Side-chain recognition between a minibinder and a DUF1934 protein

The starting design is a 90-residue minibinder that lays its second helix across a sheet of the target, a DUF1934 domain-containing protein from Eubacteriales, and pairs its third strand with a target strand. All structures and binding effects described here come from a predictive model, not from experiments.

Target sequence: MKEYQVSGELMKGFIGNIAYEVVLPVDMDQITVEVSFEKRIMEEITQEDREACIKAYRKNVGTNPEENEIIRMINGEKTEINVSVFHNEAYLGCAHRDEMTKKIVISPEKASKGFRTWKFHGGVLKVVLHVYQVLNQNTPYQVVIKREEKL

Starting binder: MEELAKKIEKYLAKALSTIPLPNGEVIKVLDASVDGNTITLRMEVKTNPSAIAIRASHLTISLLEDKFGIDKNDMGAYSDDDGKLIVKID

Predicted complex (target, then binder):
């Protein structure tokens, strides 16, 4: 069993895709991908954050928000990381779940919800993180890919 | 579930025809089928690199959530053996 692990931190305000490519030199029985992150909810509210919230409210609603509305809007925002998996250009699926830890298992016999079953021959495994709205500075994340060789 | 699948197919065929992907391609709905409580949509995306497949699945899932209130946690997307985009709704 071979394990690939990457850890990193995301900057506040980041929106984008991060791709990890891993070579599969031989056939695999099963691939497991686990993606996790921390600090989903805004931990420190700055005056800049409050002003941005007020500005957005005025644009969409047309009036000034009350204090409880500002707090509700800020507390309703969350960081999300969705995960897609590819093998040799084949799109195997995407996890859109509202979870801070997403575990994806793909094999010829079974696959996690949102993914197809697949037989892994040699080639390139690609894992793409779709990061939406990082709310906190230095937001930690981790990617773990486990490759189980065919017995 | 058959009636819902037909409504989804008709809606997506119209909605997707007016919304090009970043490369200018338009997603074509080929068919919708039902197996138990699962609706399977089969769609054509002629250019299917990683970025286009991701965008196509996101657009389709977002439209279904917006129009039909389907929870995105109950949806998944992948490519079939013929390279078509599959969207499943459980």
């Amino acid at each position: 069993m071979k394990e690939y692990q990457v850890s990193g931190e995301l900057m506040k305000g980041f929106i984008g895709n991060i791709a990890y490519e891993v070579v599969l030199p031989v056939d695999m029985d099963q691939i497991t991908v686990e993606v996790s992150f921390e600090k989903r909810i805004m931990e420190e509210i700055t005056q800049e954050d409050r002003e941005a919230c007020i500005k957005a409210y005025r644009k969409n609603v047309g009036t000034n928000p009350e204090e409880n509305e500002i707090i509700r809007m800020i507390n309703g925002e969350k960081t999300e990381i969705n995960v897609s998996v590819f093998h040799n250009e084949a799109y195997l699926g995407c996890a859109h779940r509202d979870e801070m830890t997403k575990k994806i298992v793909i094999s010829p016999e079974k696959a996690s919800k949102g993914f197809r079953t697949w037989k892994f021959h040699g080639g390139v495994l690609k894992v793409v993180l779709h990061v939406y709205q990082v709310l906190n500075q230095n937001t930690p994340y981790q990617v773990v890919i486990k490759r189980e060789e065919k017995l | 579930m058959e009636e819902l699948a037909k409504k989804i197919e008709k809606y997506l065929a119209k909605a997707l025809s007016t919304i090009p992907l970043p490369n200018g391609e338009v997603i074509k709905v080929l068919d919708a089928s039902v197996d138990g409580n699962t609706i399977t949509l089969r769609m054509e995306v002629k250019t299917n690199p990683s970025a286009i497949a991701i965008r196509a699945s996101h657009l389709t899932i977002s439209l279904l959530e917006d129009k039909f209130g389907i929870d995105k946690n109950d949806m998944g997307a992948y490519s079939d053996d013929d390279g078509k985009l599959i969207v499943k709704i459980d």

From the helix, Ile54 rests against target Ser84, Phe86, Val128 and His130. Binder Ala53, Ser57 and Leu85 gather around target Tyr91, whose backbone pairs with that of binder Ser79. In the binder's loops, Asp74 and Asp81 form salt bridges with target Lys113 and Arg116, respectively. Each variant is made from, and compared with, the best design so far, called the template.

I54Q with A77L leaves predicted affinity about the same. Gln54 keeps only target His130 of the isoleucine's partners, while Leu77 leans on target Tyr91, which alanine only grazed. Binder Ser50 and Ser57 lose their hydrogen bonds to the target. Gains may offset losses, and the template is unchanged.

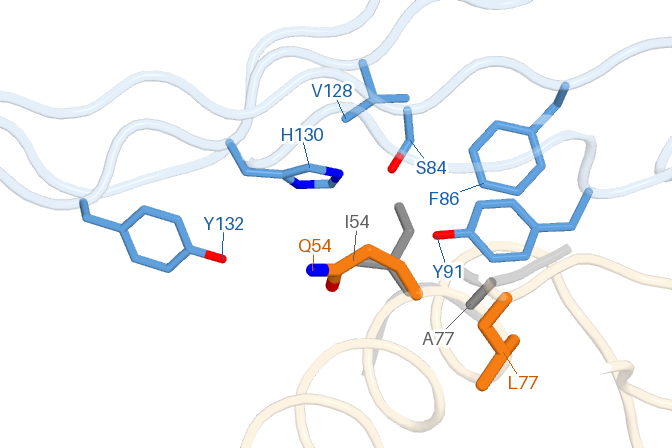
I54Q and A77L near target Phe86, Tyr91 and His130, with old side chains gray, new ones orange and target residues blue. Only one of the repeated predictions is pictured each time, with dashes for its possible hydrogen bonds; the text goes by what most predictions agree on, which may be fewer bonds.

S57W with G76L is predicted to bind far more weakly. Ser57 hydrogen-bonds to target Tyr91 in the template, and Gly76 lies just against target Gly114. The variant cannot be placed reliably, perhaps because one or both sites lack room for a large side chain.

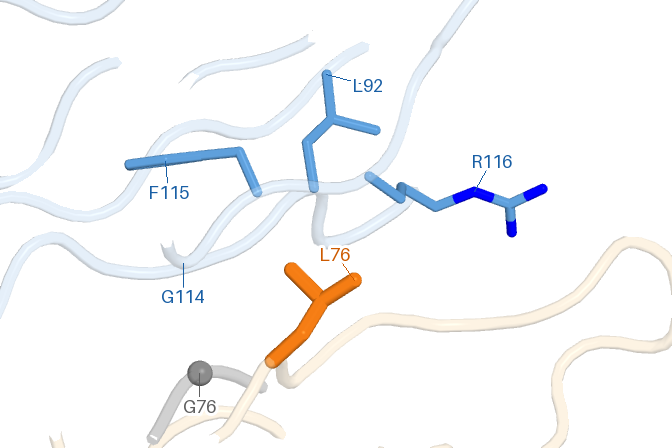
G76L beside target Leu92, Gly114, Phe115 and Arg116.

H58E with D81E is predicted to boost binding. On the helix, His58 had no stable partner, whereas Glu58 hydrogen-bonds to target His130, a natural pairing for a carboxylate. Glu81 gives up the salt bridge to target Arg116, while binder Asn48 and Ser79 gain hydrogen bonds to target Glu89 and the Tyr91 backbone. Neither edit is tested alone, and both enter the template.

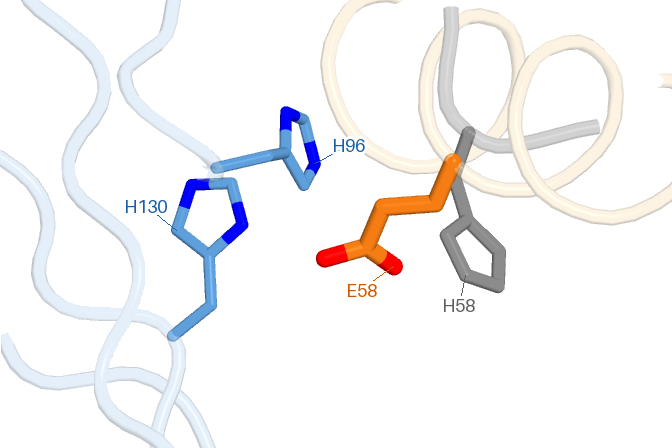
H58E beside target His96 and His130.

With A13V, A77I and S79F, predicted affinity falls sharply, and no dependable complex emerges. Ala13, in the first helix, has no lasting target contact, but Ala77 and Ser79 lie on the pairing strand. Phenylalanine cannot reproduce the serine's side-chain hydrogen bond to the backbone of target Tyr91, and either larger strand residue might obstruct the pairing.

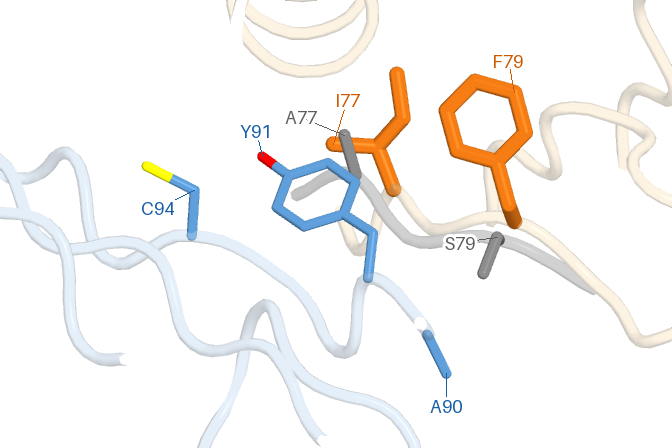
S79F and A77I near target Ala90, Tyr91 and Cys94.

D80I is predicted to be very harmful. Asp80, on the same strand, only brushes target Arg116, yet its replacement leaves the binding mode uncertain. Direct contacts do not explain so large an effect; the aspartate may support the local fold or charge balance.

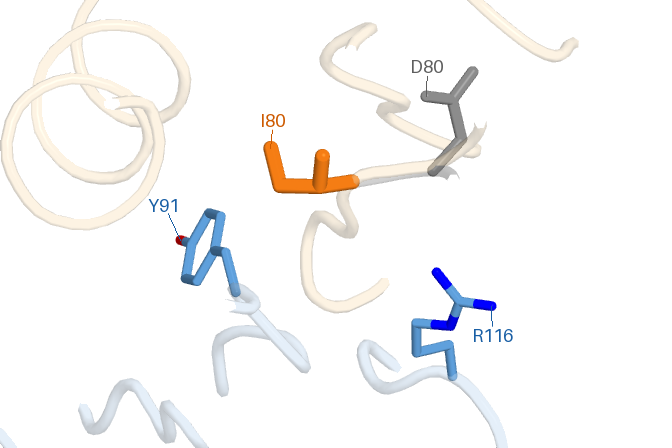
D80I laid onto the template's pose, near target Tyr91 and Arg116.

Together, N48D, I61Q and G76Y are predicted to diminish binding greatly. With no credible complex to inspect, the old contacts offer two possible causes. Asn48 hydrogen-bonds to target Glu89, which aspartate could repel, and tyrosine may not fit where Gly76 skims target Cys94 and Gly114. Ile61 has only faint contact with target Cys94 and His96.

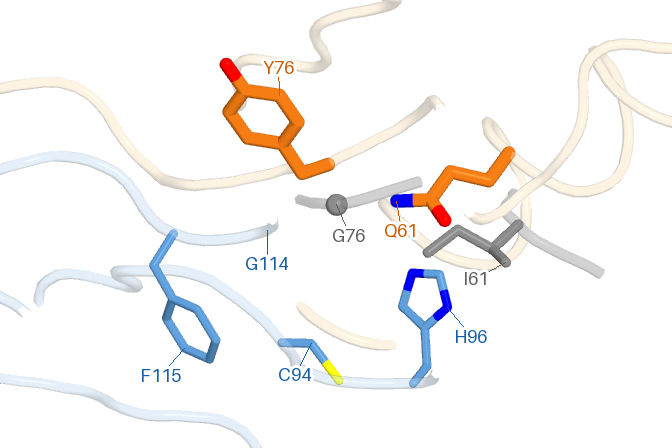
G76Y and I61Q near target Cys94, His96, Gly114 and Phe115.

The variant carrying I54A and Y78Q is predicted to bind much more weakly, and its position on the target is unresolved. Alanine offers little to the patch around target Phe86 and Val128, and glutamine lacks the ring that Tyr78 lays against target Leu92 and Arg116. Lost packing at either site could be responsible.

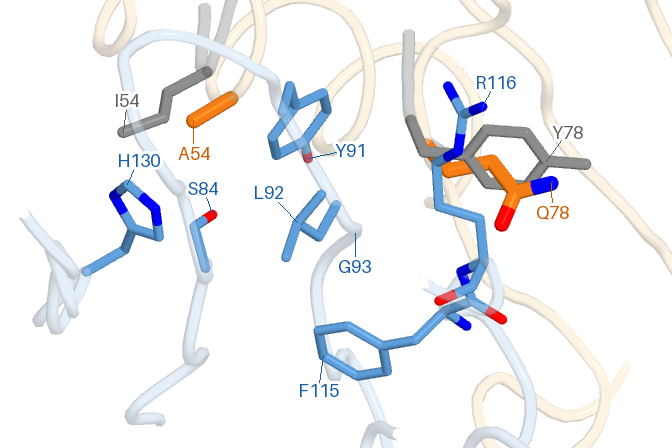
Y78Q and I54A among target Ser84, Leu92, Arg116 and His130.

Predicted affinity falls steeply with T47R, I54T and I61Y. Thr54 hydrogen-bonds to target Ser84 and still meets His130, but leaves Phe86 and Val128. Tyr61 settles against target His96, which also gains hydrogen bonds from the binder's backbone, while Arg47 finds no stable partner. These additions apparently cannot repay the losses, which extend to binder Asn48, Ala53 and Ser57.

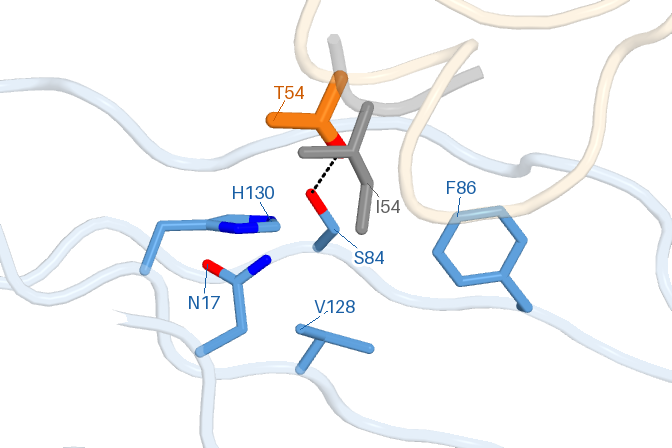
I54T among target Ser84, Phe86, Val128 and His130.

A53R, I54E and N73D are jointly predicted to be highly harmful, yielding no trustworthy arrangement. The helix edits put charges where nonpolar side chains met target Phe86, Tyr91 and Val128, and stripping water from those charges is probably costly. The loop edit alters a residue resting on target Arg97, and its share is unknown.

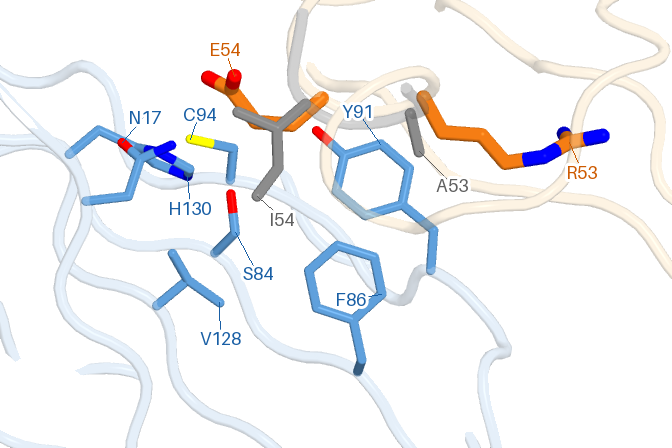
I54E and A53R near target Phe86, Tyr91, Val128 and His130.

N48T is predicted to be helpful. Asn48 hydrogen-bonded to target Glu89 and lay against it, whereas Thr48 hardly reaches it. The contacts therefore do not account for the gain, although a branched side chain might steady this binder loop. Thr48 joins the template.

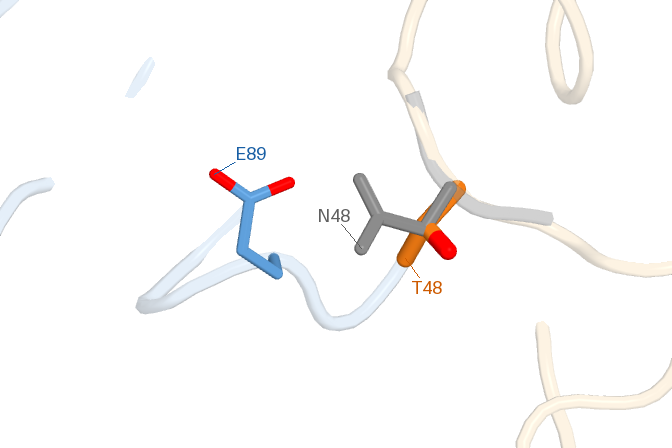
N48T beside target Glu89.

The combination of T47V, D74N and E81D is predicted to be harmless, without clear benefit. Asp81 restores the salt bridge to target Arg116, Asn74 trades the one with target Lys113 for a hydrogen bond, and Val47 loses only marginal loop contacts. The effects may cancel, and none of the edits is kept.

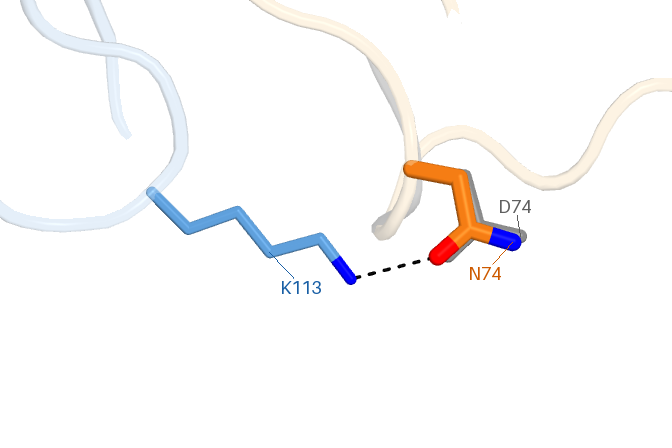
D74N beside target Lys113.

D74S with D80H is predicted to diminish binding severely. The short Ser74 scarcely reaches target Lys113, so the salt bridge goes with no hydrogen bond in its place. His80, like the aspartate, only grazes target Arg116, but the earlier D80I result suggests that losing Asp80 could matter too.

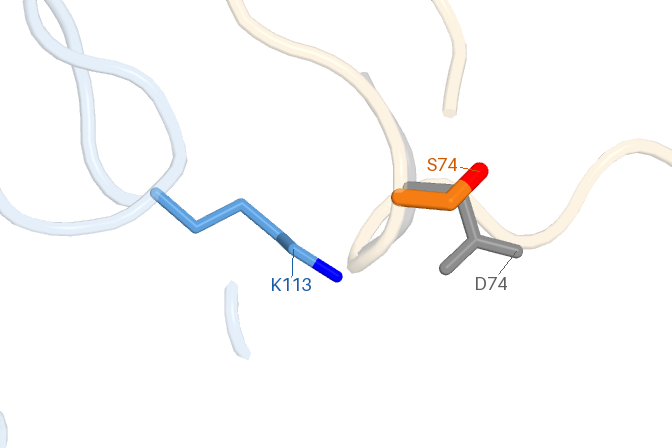
D74S beside target Lys113.

With D74N, S79D and E81D, predicted affinity rises, and all three pass into the template. Asn74 again hydrogen-bonds to target Lys113, and Asp81 again bridges to target Arg116. Asp79 preserves the serine's contacts with target Tyr91 and Arg116. The neutral variant that shared two of these edits points toward S79D, whose charge may suit the nearby arginine, but it also carried T47V, so the comparison is imperfect.

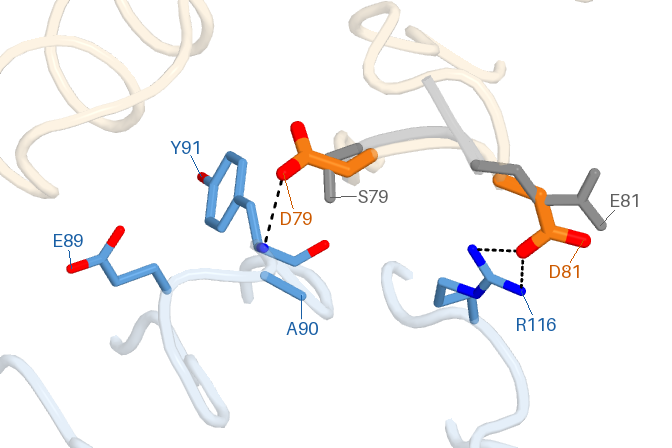
S79D and E81D near target Glu89, Ala90, Tyr91 and Arg116.

A variant with I54V, E58M and N73L is predicted to bind far more weakly and has no well-defined placement. Valine shortens the side chain facing target Phe86, methionine gives up the carboxylate that bonds to target His130, and leucine cannot copy the hydrogen bond from Asn73 to the backbone of target Asp98. Any of these may contribute.

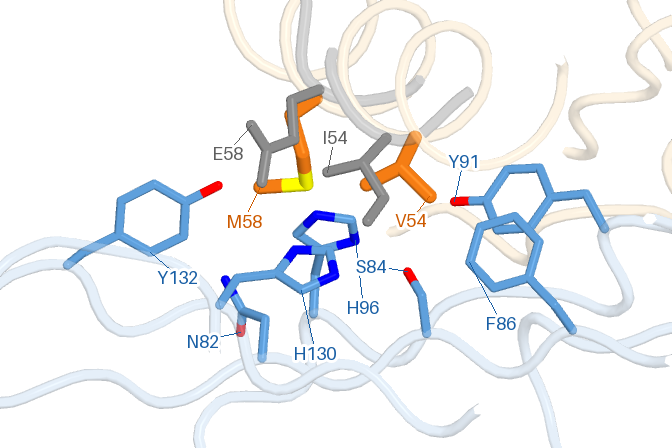
I54V and E58M laid onto the template's pose, near target Ser84, Phe86 and His130.

K72S, Y78S and D79V bring a large fall in predicted affinity. The serines remove most of the bulk that Lys72 set against target His96 and Tyr78 against target Leu92, Phe115 and Arg116. Valine's side chain cannot hydrogen-bond to the backbone of target Tyr91. No reliable complex is available to distinguish these possible causes.

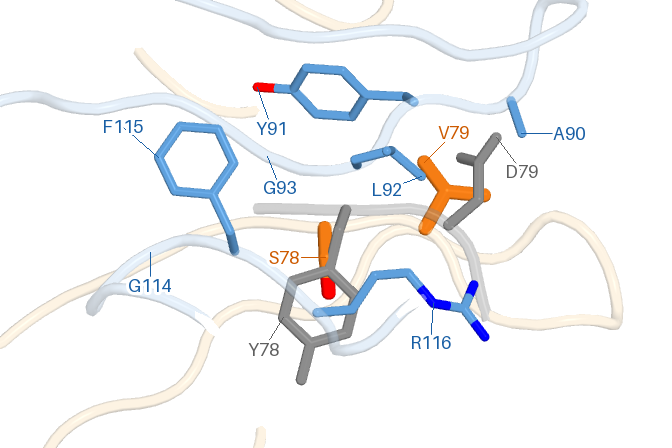
Y78S and D79V near target Tyr91, Leu92, Phe115 and Arg116.

A77Y is inferior to the template by the computed score. Where alanine made only glancing contacts, the ring presses on target Tyr91, Cys94 and His96, and the binder's backbone gains hydrogen bonds to that histidine. However, binder Ser57 and Leu85 lose their hold on target Tyr91, suggesting that the new bulk displaces more useful interactions.

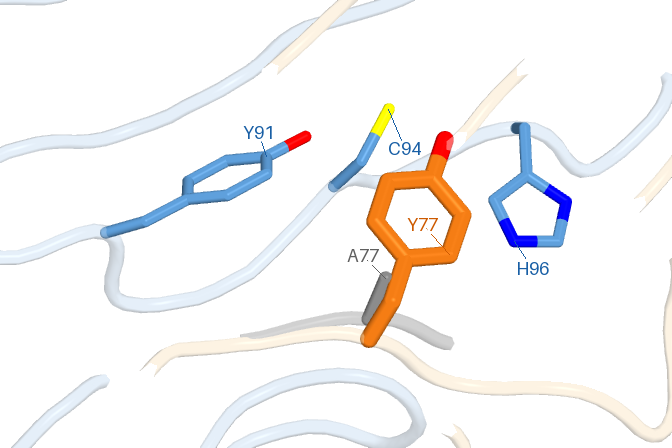
A77Y beside target Tyr91, Cys94 and His96.

A77D is predicted to be strongly harmful. Asp77 finds no lasting partner and the binder shifts, separating Ile54 from target Ser84, loosening Ser57 against target Tyr91 and breaking the bond from Glu58 to target His130. A likely reason is that this sheltered site cannot satisfy a carboxylate.

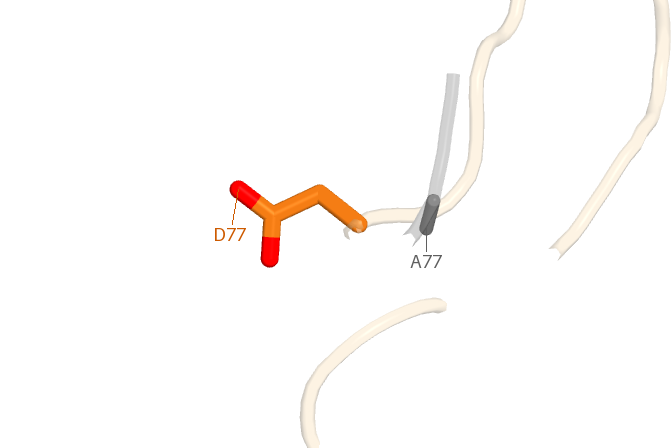
A77D with the old binder laid onto the new pose and no target residue close enough to draw.

With A53L and I54Y, predicted affinity falls far below the template's. Leu53 retains target Tyr91 but loses Phe86. Tyr54 reaches target Asn82 and Cys94 and keeps His130, while abandoning Ser84, Phe86 and Val128. Binder Glu58 switches its hydrogen bond from target His130 to His96. The larger pair seems to spoil the seating of the helix.

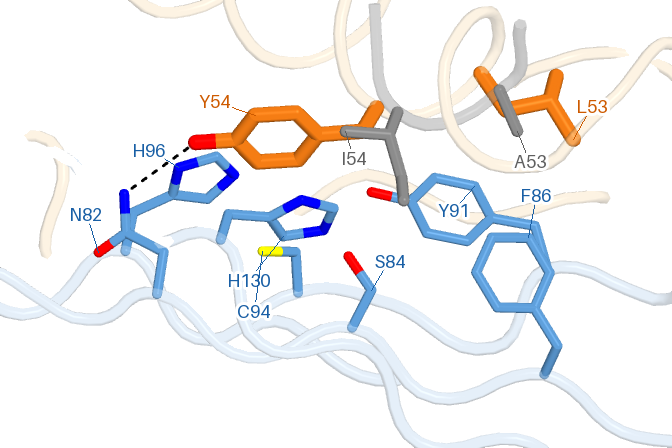
I54Y and A53L near target Asn82, Phe86, Tyr91 and His130.

The best design is the template established by D74N, S79D and E81D, and it is predicted to bind far more tightly than the start, with a confidently modelled interface. Its net edits are N48T, H58E, D74N and S79D, since position 81 has returned to aspartate.

Final binder: MEELAKKIEKYLAKALSTIPLPNGEVIKVLDASVDGNTITLRMEVKTTPSAIAIRASELTISLLEDKFGIDKNNMGAYDDDDGKLIVKID

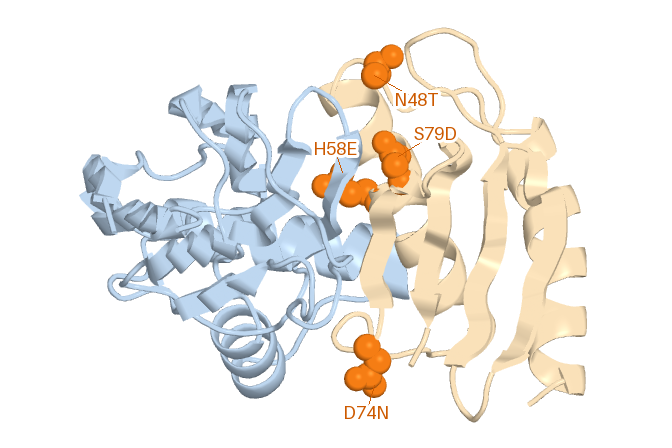
The final complex, with the target pale blue, the binder pale orange and side chains that differ from the start as orange spheres.

The predictions favor a binder that covers target Phe86 and surrounds target Tyr91 without crowding either. On the helix, this means small residues at 50, 53 and 57, isoleucine at 54, and glutamate at 58 to reach target His130. On the strand, they favor Gly76, Ala77, an aromatic ring at 78, a short hydrogen-bonding residue such as aspartate at 79, and Asp80, with Leu85 supporting from the next strand. In the loops, they favor Thr48 and polar partners for target Lys113 and Arg116 at binder positions 74 and 81.

The clearest things to avoid, on the evidence of single edits, are aspartate or tyrosine at 77 and isoleucine at 80. Combined edits also caution against bulk at 53, 57, 76 and 79, and against replacing Tyr78 or Ile54, although Gln54 with Leu77 is tolerated. On this surface, a new contact is seldom predicted to repay the disruption of those around target Phe86 and Tyr91.